# Mutating a minibinder against the acyl-coenzyme A thioesterase PaaI

The chosen site on the acyl-coenzyme A thioesterase PaaI poses a problem of mixed chemistry. Leucines and alanines on its helices and strands lie among acidic side chains and polar loops, so a binder must cover nonpolar surface while accommodating groups that are costly to strip of water. All structures and binding outcomes described here are computed predictions, not measurements.

Target sequence: MSVGEKDKFAKHCGIELIEAGEGRAKAKMEIQPFHFNGVGIVQGGAIFTLADLTFAAASNSHDHVAVAINTNISFIKATKSGTLYAEAKEINPRGRVGSYSVTVTNDEEEVIAVFEGLAYRKF

Starting binder, a helical design of 66 residues: GKESEEKRERRRAYRLRLAREFLAEAESEEDRAELREIIAELSNPNITFKELSEIFRRLFPYMDYN

The predicted pose of the binder on its target:
């Protein structure tokens, strides 16, 4: 398996990592028809995938591997066009368990979803 | 400062180790070429934090983050 394509689903969704480092990350996803659910709005799973990738980039942006142990997402506003942006921020920089907050917004900077993740830091 | 220099070196060394591991397992010439370029960049002991962040963004697709 090519190591450069580990997260095949995120790649298929068109998620692009914009920046990452020091416990922070930003990513985006241009909305396409294949993202839609049965009622014509973006699938919660696609929004989750965007937020989860952004969380993974932030939590793995130090000198160690970090793996997710718990995640939670709340869907705030339905969306069906434009680009979604995710921004992850590290809450606590030290310790075995790291907490991360990810906010998903649209082109108008309206909140689409909020995501919380806990990562186990493998020192 | 000294703390910042130590952090930069830890980032550089860790990412260099990862890039070498990914190169050893790479199955395409496109991935090998990218990883060789990353390794060359990480071999500079004066690499900046900005460059390290960009390298991390380029390495992330190769990582298993589960």
């Amino acid at each position: 398996m090519s190591v450069g394509e580990k997260d095949k689903f995120a790649k298929h969704c068109g998620i692009e990592l914009i920046e990452a480092g020091e416990g922070r990350a930003k990513a985006k996803m241009e909305i396409q028809p294949f993202h839609f659910n049965g009622v014509g709005i973006v699938q919660g799973g696609a929004i989750f995938t965007l937020a989860d990738l952004t969380f993974a980039a932030a939590s793995n942006s130090h000198d160690h591997v970090a793996v997710a142990i718990n995640t939670n997402i709340s869907f705030i506003k339905a969306t069906k066009s434009g680009t979604l942006y995710a921004e992850a921020k590290e809450i606590n920089p030290r310790g075995r368990v790291g907490s991360y907050s990810v906010t998903v917004t649209n082109d108008e900077e309206e909140v689409i979803a909020v995501f919380e993740g806990l990562a186990y830091r493998k020192f | 400062g000294k703390e910042s220099e130590e952090k930069r070196e830890r980032r550089r060394a860790y990412r260099l180790r990862l890039a070498r591991e990914f190169l050893a397992e790479a199955e395409s010439e496109e991935d090998r070429a990218e990883l060789r370029e990353i390794i060359a960049e990480l071999s500079n002991p004066n690499i900046t934090f900005k460059e390290l962040s960009e390298i991390f963004r380029r390495l992330f697709p190769y990582m298993d983050y589960n």

Each candidate is made from, and compared with, the best design so far, called the parent. Mutations are always in the binder.

## 1. Positions 14, 27 and 53

We begin with histidine in place of Tyr14, glutamine in place of Glu27 and aspartate in place of Ser53, which together are predicted to help binding. On the binder's first helix, His14 lies against target Asp63 and His64, as tyrosine did. Gln27, in a loop, settles against target Ser2, which glutamate only grazed. Asp53, on the third helix, brings a potentially repulsive charge near target Glu22. The gain cannot be assigned to any one mutation, and all three pass into the new parent.

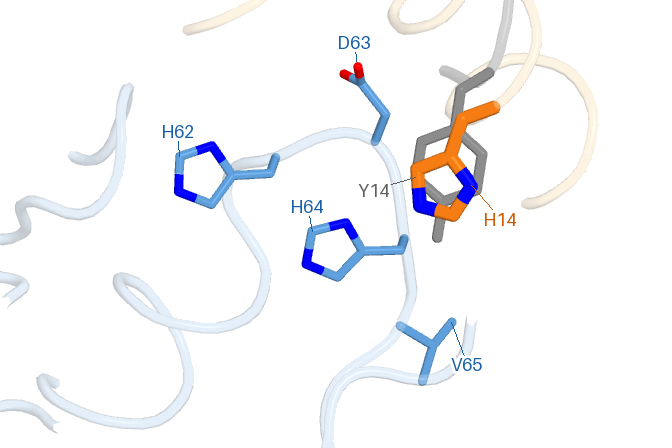
Histidine in place of Tyr14 beside target Asp63 and His64, with the old side chain gray, the new one orange and target residues blue. Only one of the repeated predictions is pictured each time, with dashes for its possible hydrogen bonds; the discussion ignores those that don't recur across predictions.

## 2. Positions 15 and 53

With leucine in place of Arg15 and histidine in place of Asp53, predicted binding is probably looser than the parent's. Arg15, on the first helix, hydrogen bonds to the backbone of target Ser61 and His62, whereas leucine finds no lasting partner. His53 removes the like charge near target Glu22 but hardly reaches the surface. The lost bonds may outweigh that relief, although the effects are not separated. The parent stays.

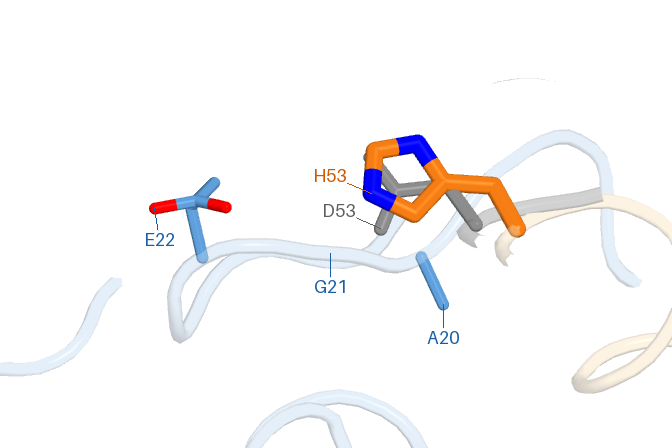
Histidine in place of Asp53, near target Ala20, Gly21 and Glu22.

## 3. Position 57

The candidate with valine in place of Arg57 is predicted to engage the target more strongly than the parent. From the third helix, arginine lay against target Leu17 and hydrogen bonded to its backbone. Valine gives up that bond but rests on both Leu17 and Glu19, and elsewhere binder Glu25 gains a salt bridge to target Lys6. A compact nonpolar group plausibly fits this strand better than a long, flexible cation. Val57 is carried forward.

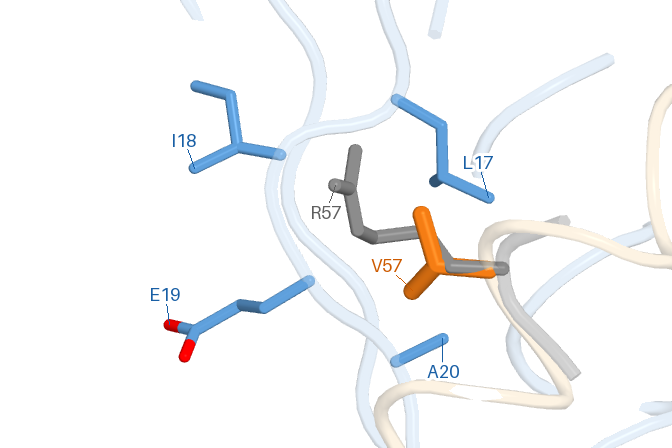
Valine in place of Arg57, with target Leu17, Ile18, Glu19 and Ala20.

## 4. Position 66

Our model estimates that glutamine in place of Asn66 leaves binding essentially unchanged. At the binder's C-terminus, asparagine only brushes target Asp7 and Asp52, while the longer amide hydrogen bonds to Asp52. An exposed bond on a terminal loop may be worth little more than the bonds to water it replaces. The mutation is not kept.

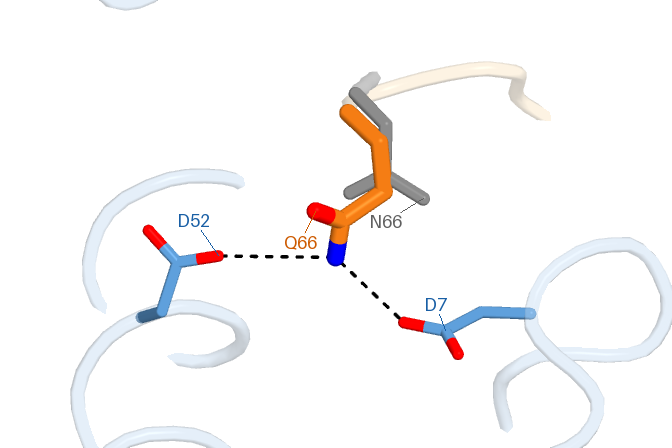
Glutamine in place of Asn66, near target Asp7 and Asp52.

## 5. Position 56

Assessed next is tyrosine in place of Phe56, whose predicted binding is on par with the parent's. Either ring, projecting from the third helix, covers target Ala20, Ala57, Asn60 and Ser61. The hydroxyl adds hydrogen bonds to the backbone of Ala57 and Asn60, perhaps just repaying the cost of its desolvation. The parent is retained.

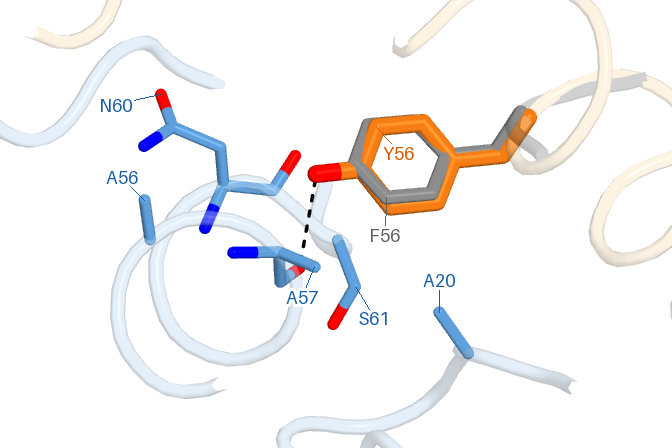
Tyrosine in place of Phe56, among target Ala20, Ala57, Asn60 and Ser61.

## 6. Positions 41 and 64

Consider aspartate in place of Glu41 and isoleucine in place of Asp64, a pair predicted to hurt binding. Position 41, on the second helix, has no stable target contact with either acid, and loop position 64 only skims target Lys6 before and after. These contacts do not explain the result. The cause may be indirect, since binder Glu25 loses its salt bridge to Lys6 and binder Tyr65 its hydrogen bond to target Asp7. Both mutations are dropped.

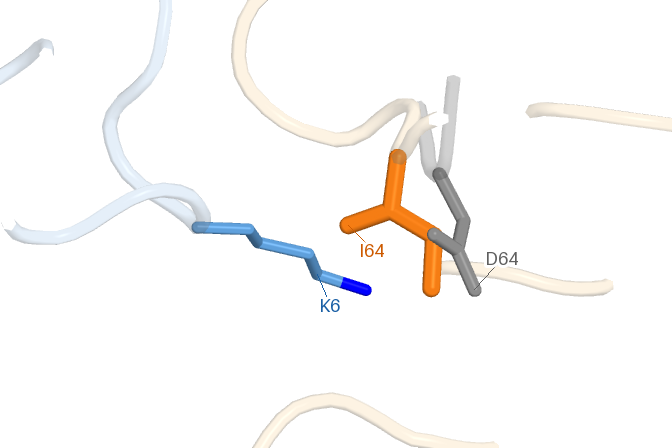
Isoleucine in place of Asp64, near target Lys6.

## 7. Positions 56 and 61

Tyrosine in place of Phe56, now with methionine in place of Pro61, is probably indistinguishable from the parent in predicted binding. Tyrosine again adds hydrogen bonds to the target backbone, here including Ser61. Met61, late in the third helix, keeps proline's main-chain bond to target Glu5 but loses that to Lys6, along with the packing on Met1 and Val3. These changes either offset each other or matter little, and neither mutation is adopted.

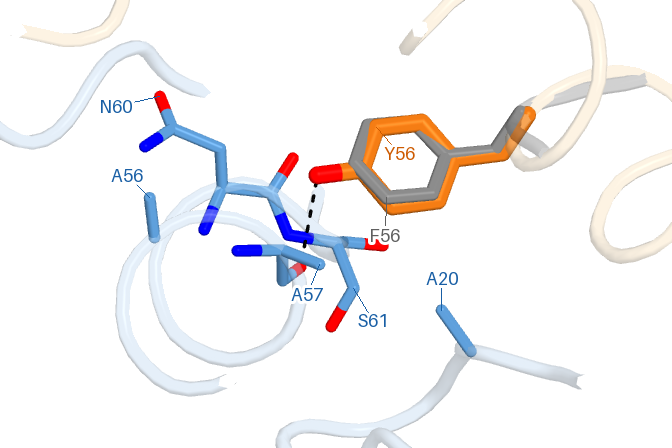
Tyrosine in place of Phe56, with target Ala20, Ala56, Ala57, Asn60 and Ser61.

## 8. Positions 15 and 56

The candidate with phenylalanine in place of Arg15 and tyrosine in place of Phe56 is expected to engage the target more strongly than the parent. Tyr56 bonds to the backbone of target Ala57, Asn60 and Ser61. Phe15 forfeits arginine's hydrogen bonds and only grazes target Ser61 and His62, while binder Arg11 trades its salt bridge with target Glu22 for a bond to the Ser61 backbone.

Because tyrosine alone was neutral on this parent, the gain appears to require Phe15, by itself or in combination, though its faint contacts do not show why. Both mutations enter the new parent.

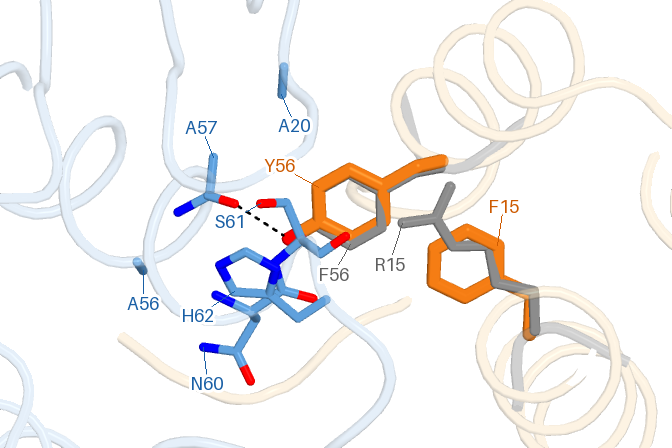
Phenylalanine in place of Arg15 and tyrosine in place of Phe56, around target Ala57, Asn60, Ser61 and His62.

## 9. Positions 65 and 66

By the model's estimate, serine in place of Tyr65 and glutamine in place of Asn66 do not appreciably change binding. In this parent Tyr65 makes only glancing contact with target Ala56, and serine is similarly marginal beside target Asp7. Gln66 loses asparagine's hydrogen bond to Asp7. The end of the tail seems to contribute little, and the parent stands.

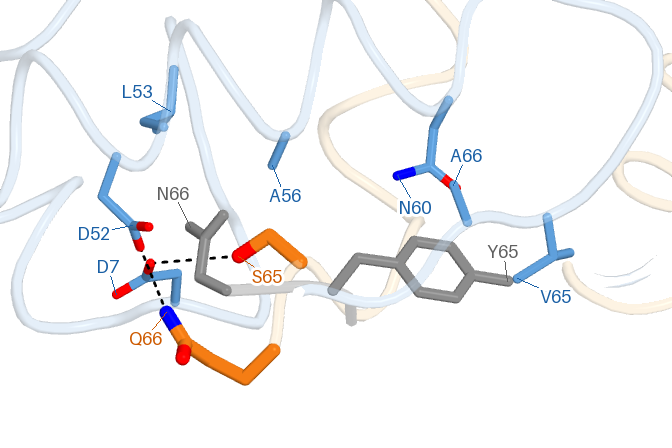
Serine in place of Tyr65 and glutamine in place of Asn66, near target Asp7, Asp52 and Ala56.

## 10. Positions 56, 60 and 66

Here the candidate carries isoleucine in place of Tyr56, tryptophan in place of Phe60 and isoleucine in place of Asn66, and its predicted binding is far weaker than the parent's. Ile56 touches only target Ser61, abandoning the ring's broad coverage and its hydrogen bonds. On the same helix, Trp60 keeps phenylalanine's contacts with target Leu17, Leu53, Ala56 and Ala57 and also reaches Asn60. Ile66 loses the bond to target Asp7. The missing ring at 56 is a likely cause, though tryptophan's bulk may contribute. All are discarded.

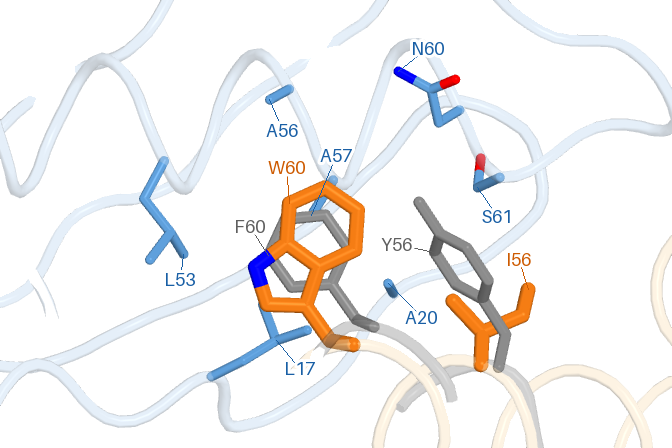
Isoleucine in place of Tyr56 and tryptophan in place of Phe60, against target Leu17, Ala20, Leu53, Ala57 and Ser61.

## 11. Position 61

We turn to methionine in place of Pro61 alone, which is predicted to make no real difference to binding. The main-chain hydrogen bond to target Glu5 survives, while that to Lys6 and the packing on Val3 disappear. Proline's ring therefore seems dispensable, but methionine offers no advantage and is not kept.

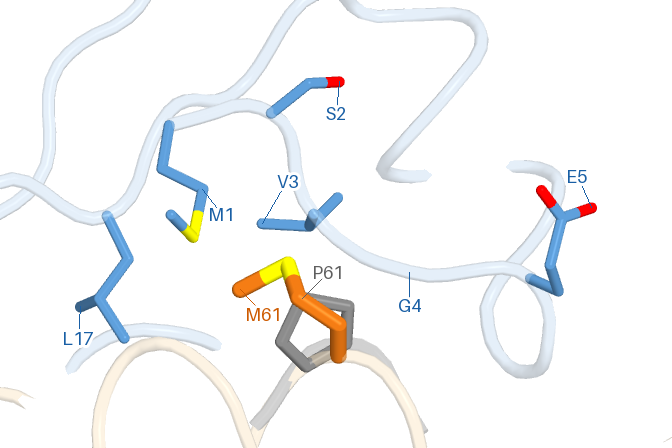
Methionine in place of Pro61, beside target Val3, Gly4 and Glu5.

## 12. Positions 11 and 14

With isoleucine in place of Arg11 and phenylalanine in place of His14, predicted binding is probably much looser than the parent's. The candidate cannot be placed reliably on the target, so its contacts are unknown. In the parent, Arg11 bonds to the backbone of target Ser61, both residues lie against target Asp63, and His14 also meets His64. Purely hydrocarbon side chains plausibly suit this polar loop poorly, although either mutation could dominate. The parent is unchanged.

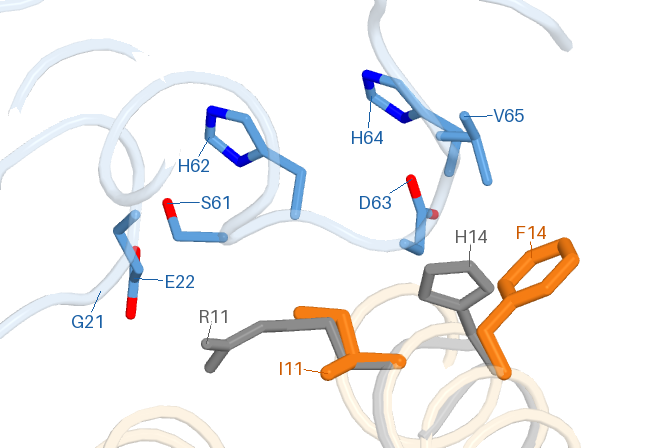
Isoleucine in place of Arg11 and phenylalanine in place of His14, laid onto the parent's pose beside target Ser61, Asp63 and His64.

## 13. Position 57

The candidate with proline in place of Val57 is predicted to engage the target less strongly than the parent. Valine here contacts target Met1, Leu17, Glu19 and Ala20, whereas proline reaches only Met1. Lacking a backbone NH, proline may also distort the helix that carries binder Tyr56 and Phe60. Valine remains.

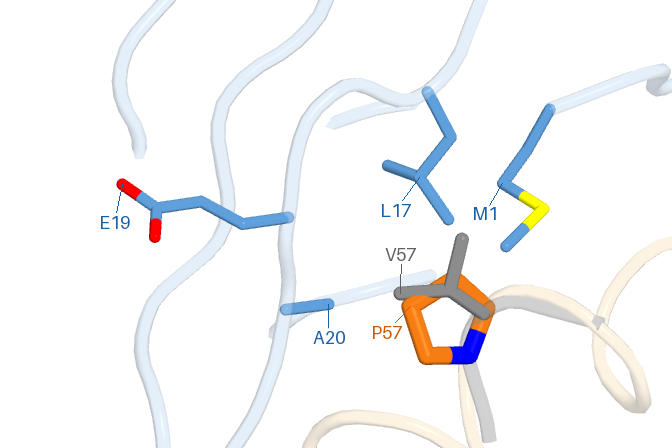
Proline in place of Val57, with target Met1, Leu17, Glu19 and Ala20.

## 14. Positions 13 and 66

The model finds binding about the same with isoleucine in place of Ala13 and glutamine in place of Asn66. Position 13, on the first helix, makes no persistent target contact with either side chain. Gln66 exchanges the bond to target Asp7 for a faint touch on Asp52, again suggesting a tolerant terminus. Neither is carried forward.

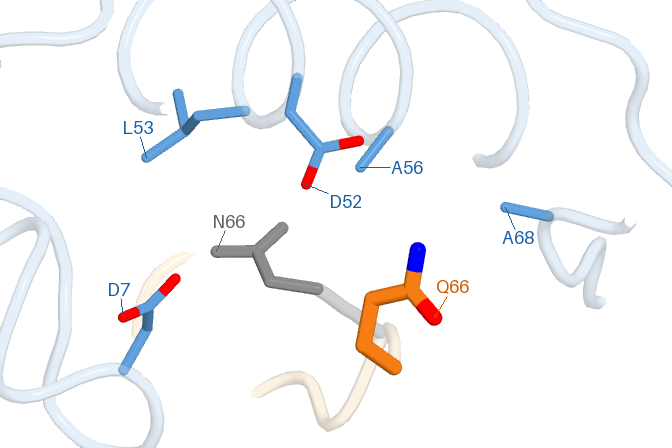
Glutamine in place of Asn66, near target Asp7, Asp52 and Ala68.

## 15. Positions 25 and 60

For proline in place of Glu25 with tyrosine in place of Phe60, predicted binding is weaker than the parent's. Pro25, late in the first helix, removes the salt bridge to target Lys6. Tyr60 hydrogen bonds to the backbone of target Leu53 but loses contact with Ala56. The missing charge pair or a hydroxyl in nonpolar surroundings could each be responsible, and the parent stays.

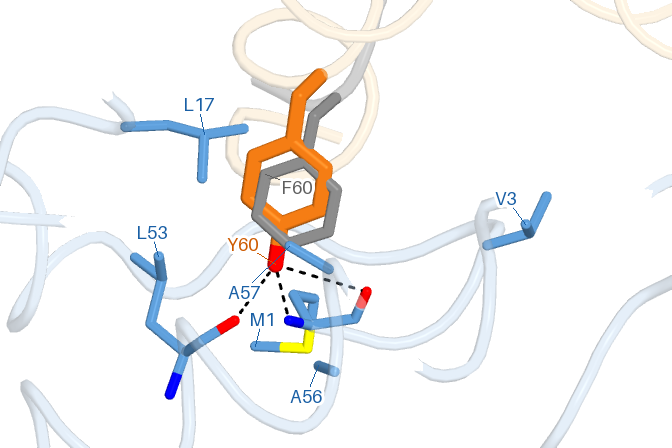
Tyrosine in place of Phe60, among target Leu17, Leu53, Ala56 and Ala57.

## 16. Positions 7 and 60

Consider histidine in place of Lys7 and asparagine in place of Phe60, which together are expected to hurt binding. On the first helix, His7 replaces a salt bridge to target Glu22 with a hydrogen bond, although binder Arg11 regains its own bridge there. The binder's small, polar Asn60 retains only target Leu17 from phenylalanine's partners, and binder Pro61 loses its main-chain bonds to target Glu5 and Lys6. Uncovering the nonpolar patch is a plausible, though unisolated, cause. Both are set aside.

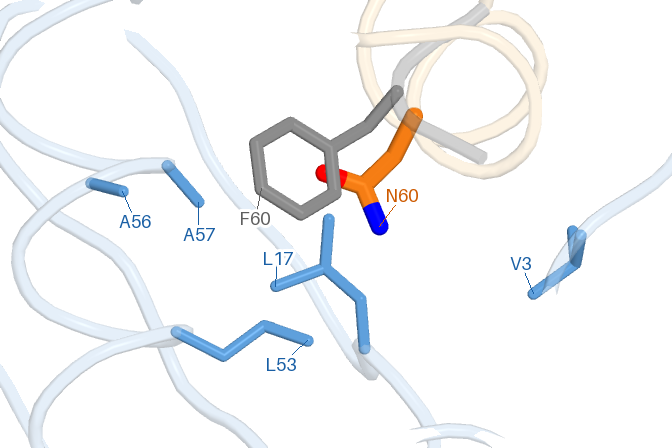
Asparagine in place of Phe60, facing target Leu17, Leu53, Ala56 and Ala57.

## 17. Positions 61, 63 and 66

Serine in place of Pro61, asparagine in place of Met63 and valine in place of Asn66 give predicted binding that is probably looser than the parent's. Ser61 makes a main-chain bond to target Val3 instead of Glu5 and Lys6. In the tail, Asn63 scarcely meets target Asn60, on which methionine rested, and Val66 cannot keep the bond to target Asp7. Positions 61 and 66 tolerated other residues, which casts suspicion on the loss of Met63 without establishing it. The parent is retained.

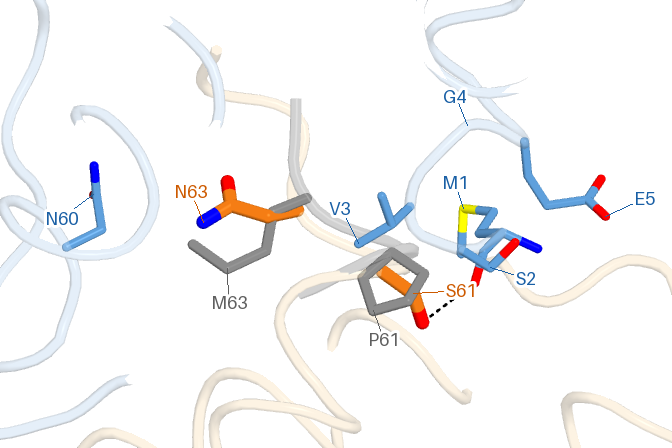
Serine in place of Pro61 and asparagine in place of Met63, near target Val3, Glu5 and Asn60.

## The resulting design and the preferences of the site

The best design overall is candidate 8, which differs from the start by His14, Phe15, Gln27, Asp53, Tyr56 and Val57. Its interface is modelled with confidence, and its predicted binding is far better than that of the starting binder.

Final sequence: GKESEEKRERRRAHFLRLAREFLAEAQSEEDRAELREIIAELSNPNITFKELDEIYVRLFPYMDYN

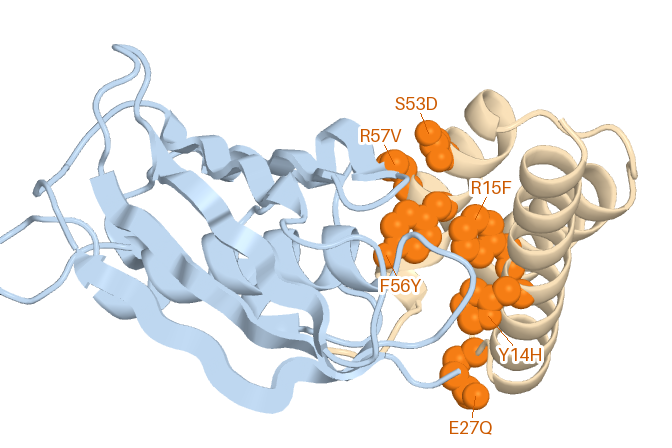
The whole final complex, with the target pale blue, the binder pale orange and side chains that differ from the start as orange spheres.

The predictions favor a largely nonpolar core on the binder's third helix. Position 56 suits an aromatic ring, phenylalanine or tyrosine, over target Ala20, Ala57, Asn60 and Ser61. Position 57 prefers compact valine against the target's Leu17 strand, the clearest gain from a single mutation. Phenylalanine at 60 covers target Leu17, Leu53, Ala56 and Ala57, and every candidate replacing it fares worse, although always with other mutations present.

Around this core, the favored design offers polar partners from its first helix: Lys7 for target Glu22, Arg10, Arg11 and His14 for the target loop around Asp63, and Glu25 for target Lys6. Phenylalanine at 15 is favored alongside Tyr56, and Met63 is worth retaining against target Asn60, while positions 65 and 66 appear permissive. The predictions argue against proline at 57, against removing the ring at 56 or 60, and against making 11 and 14 both nonpolar. They also give little reward for an added hydrogen bond alone, whether at the terminus or in the core.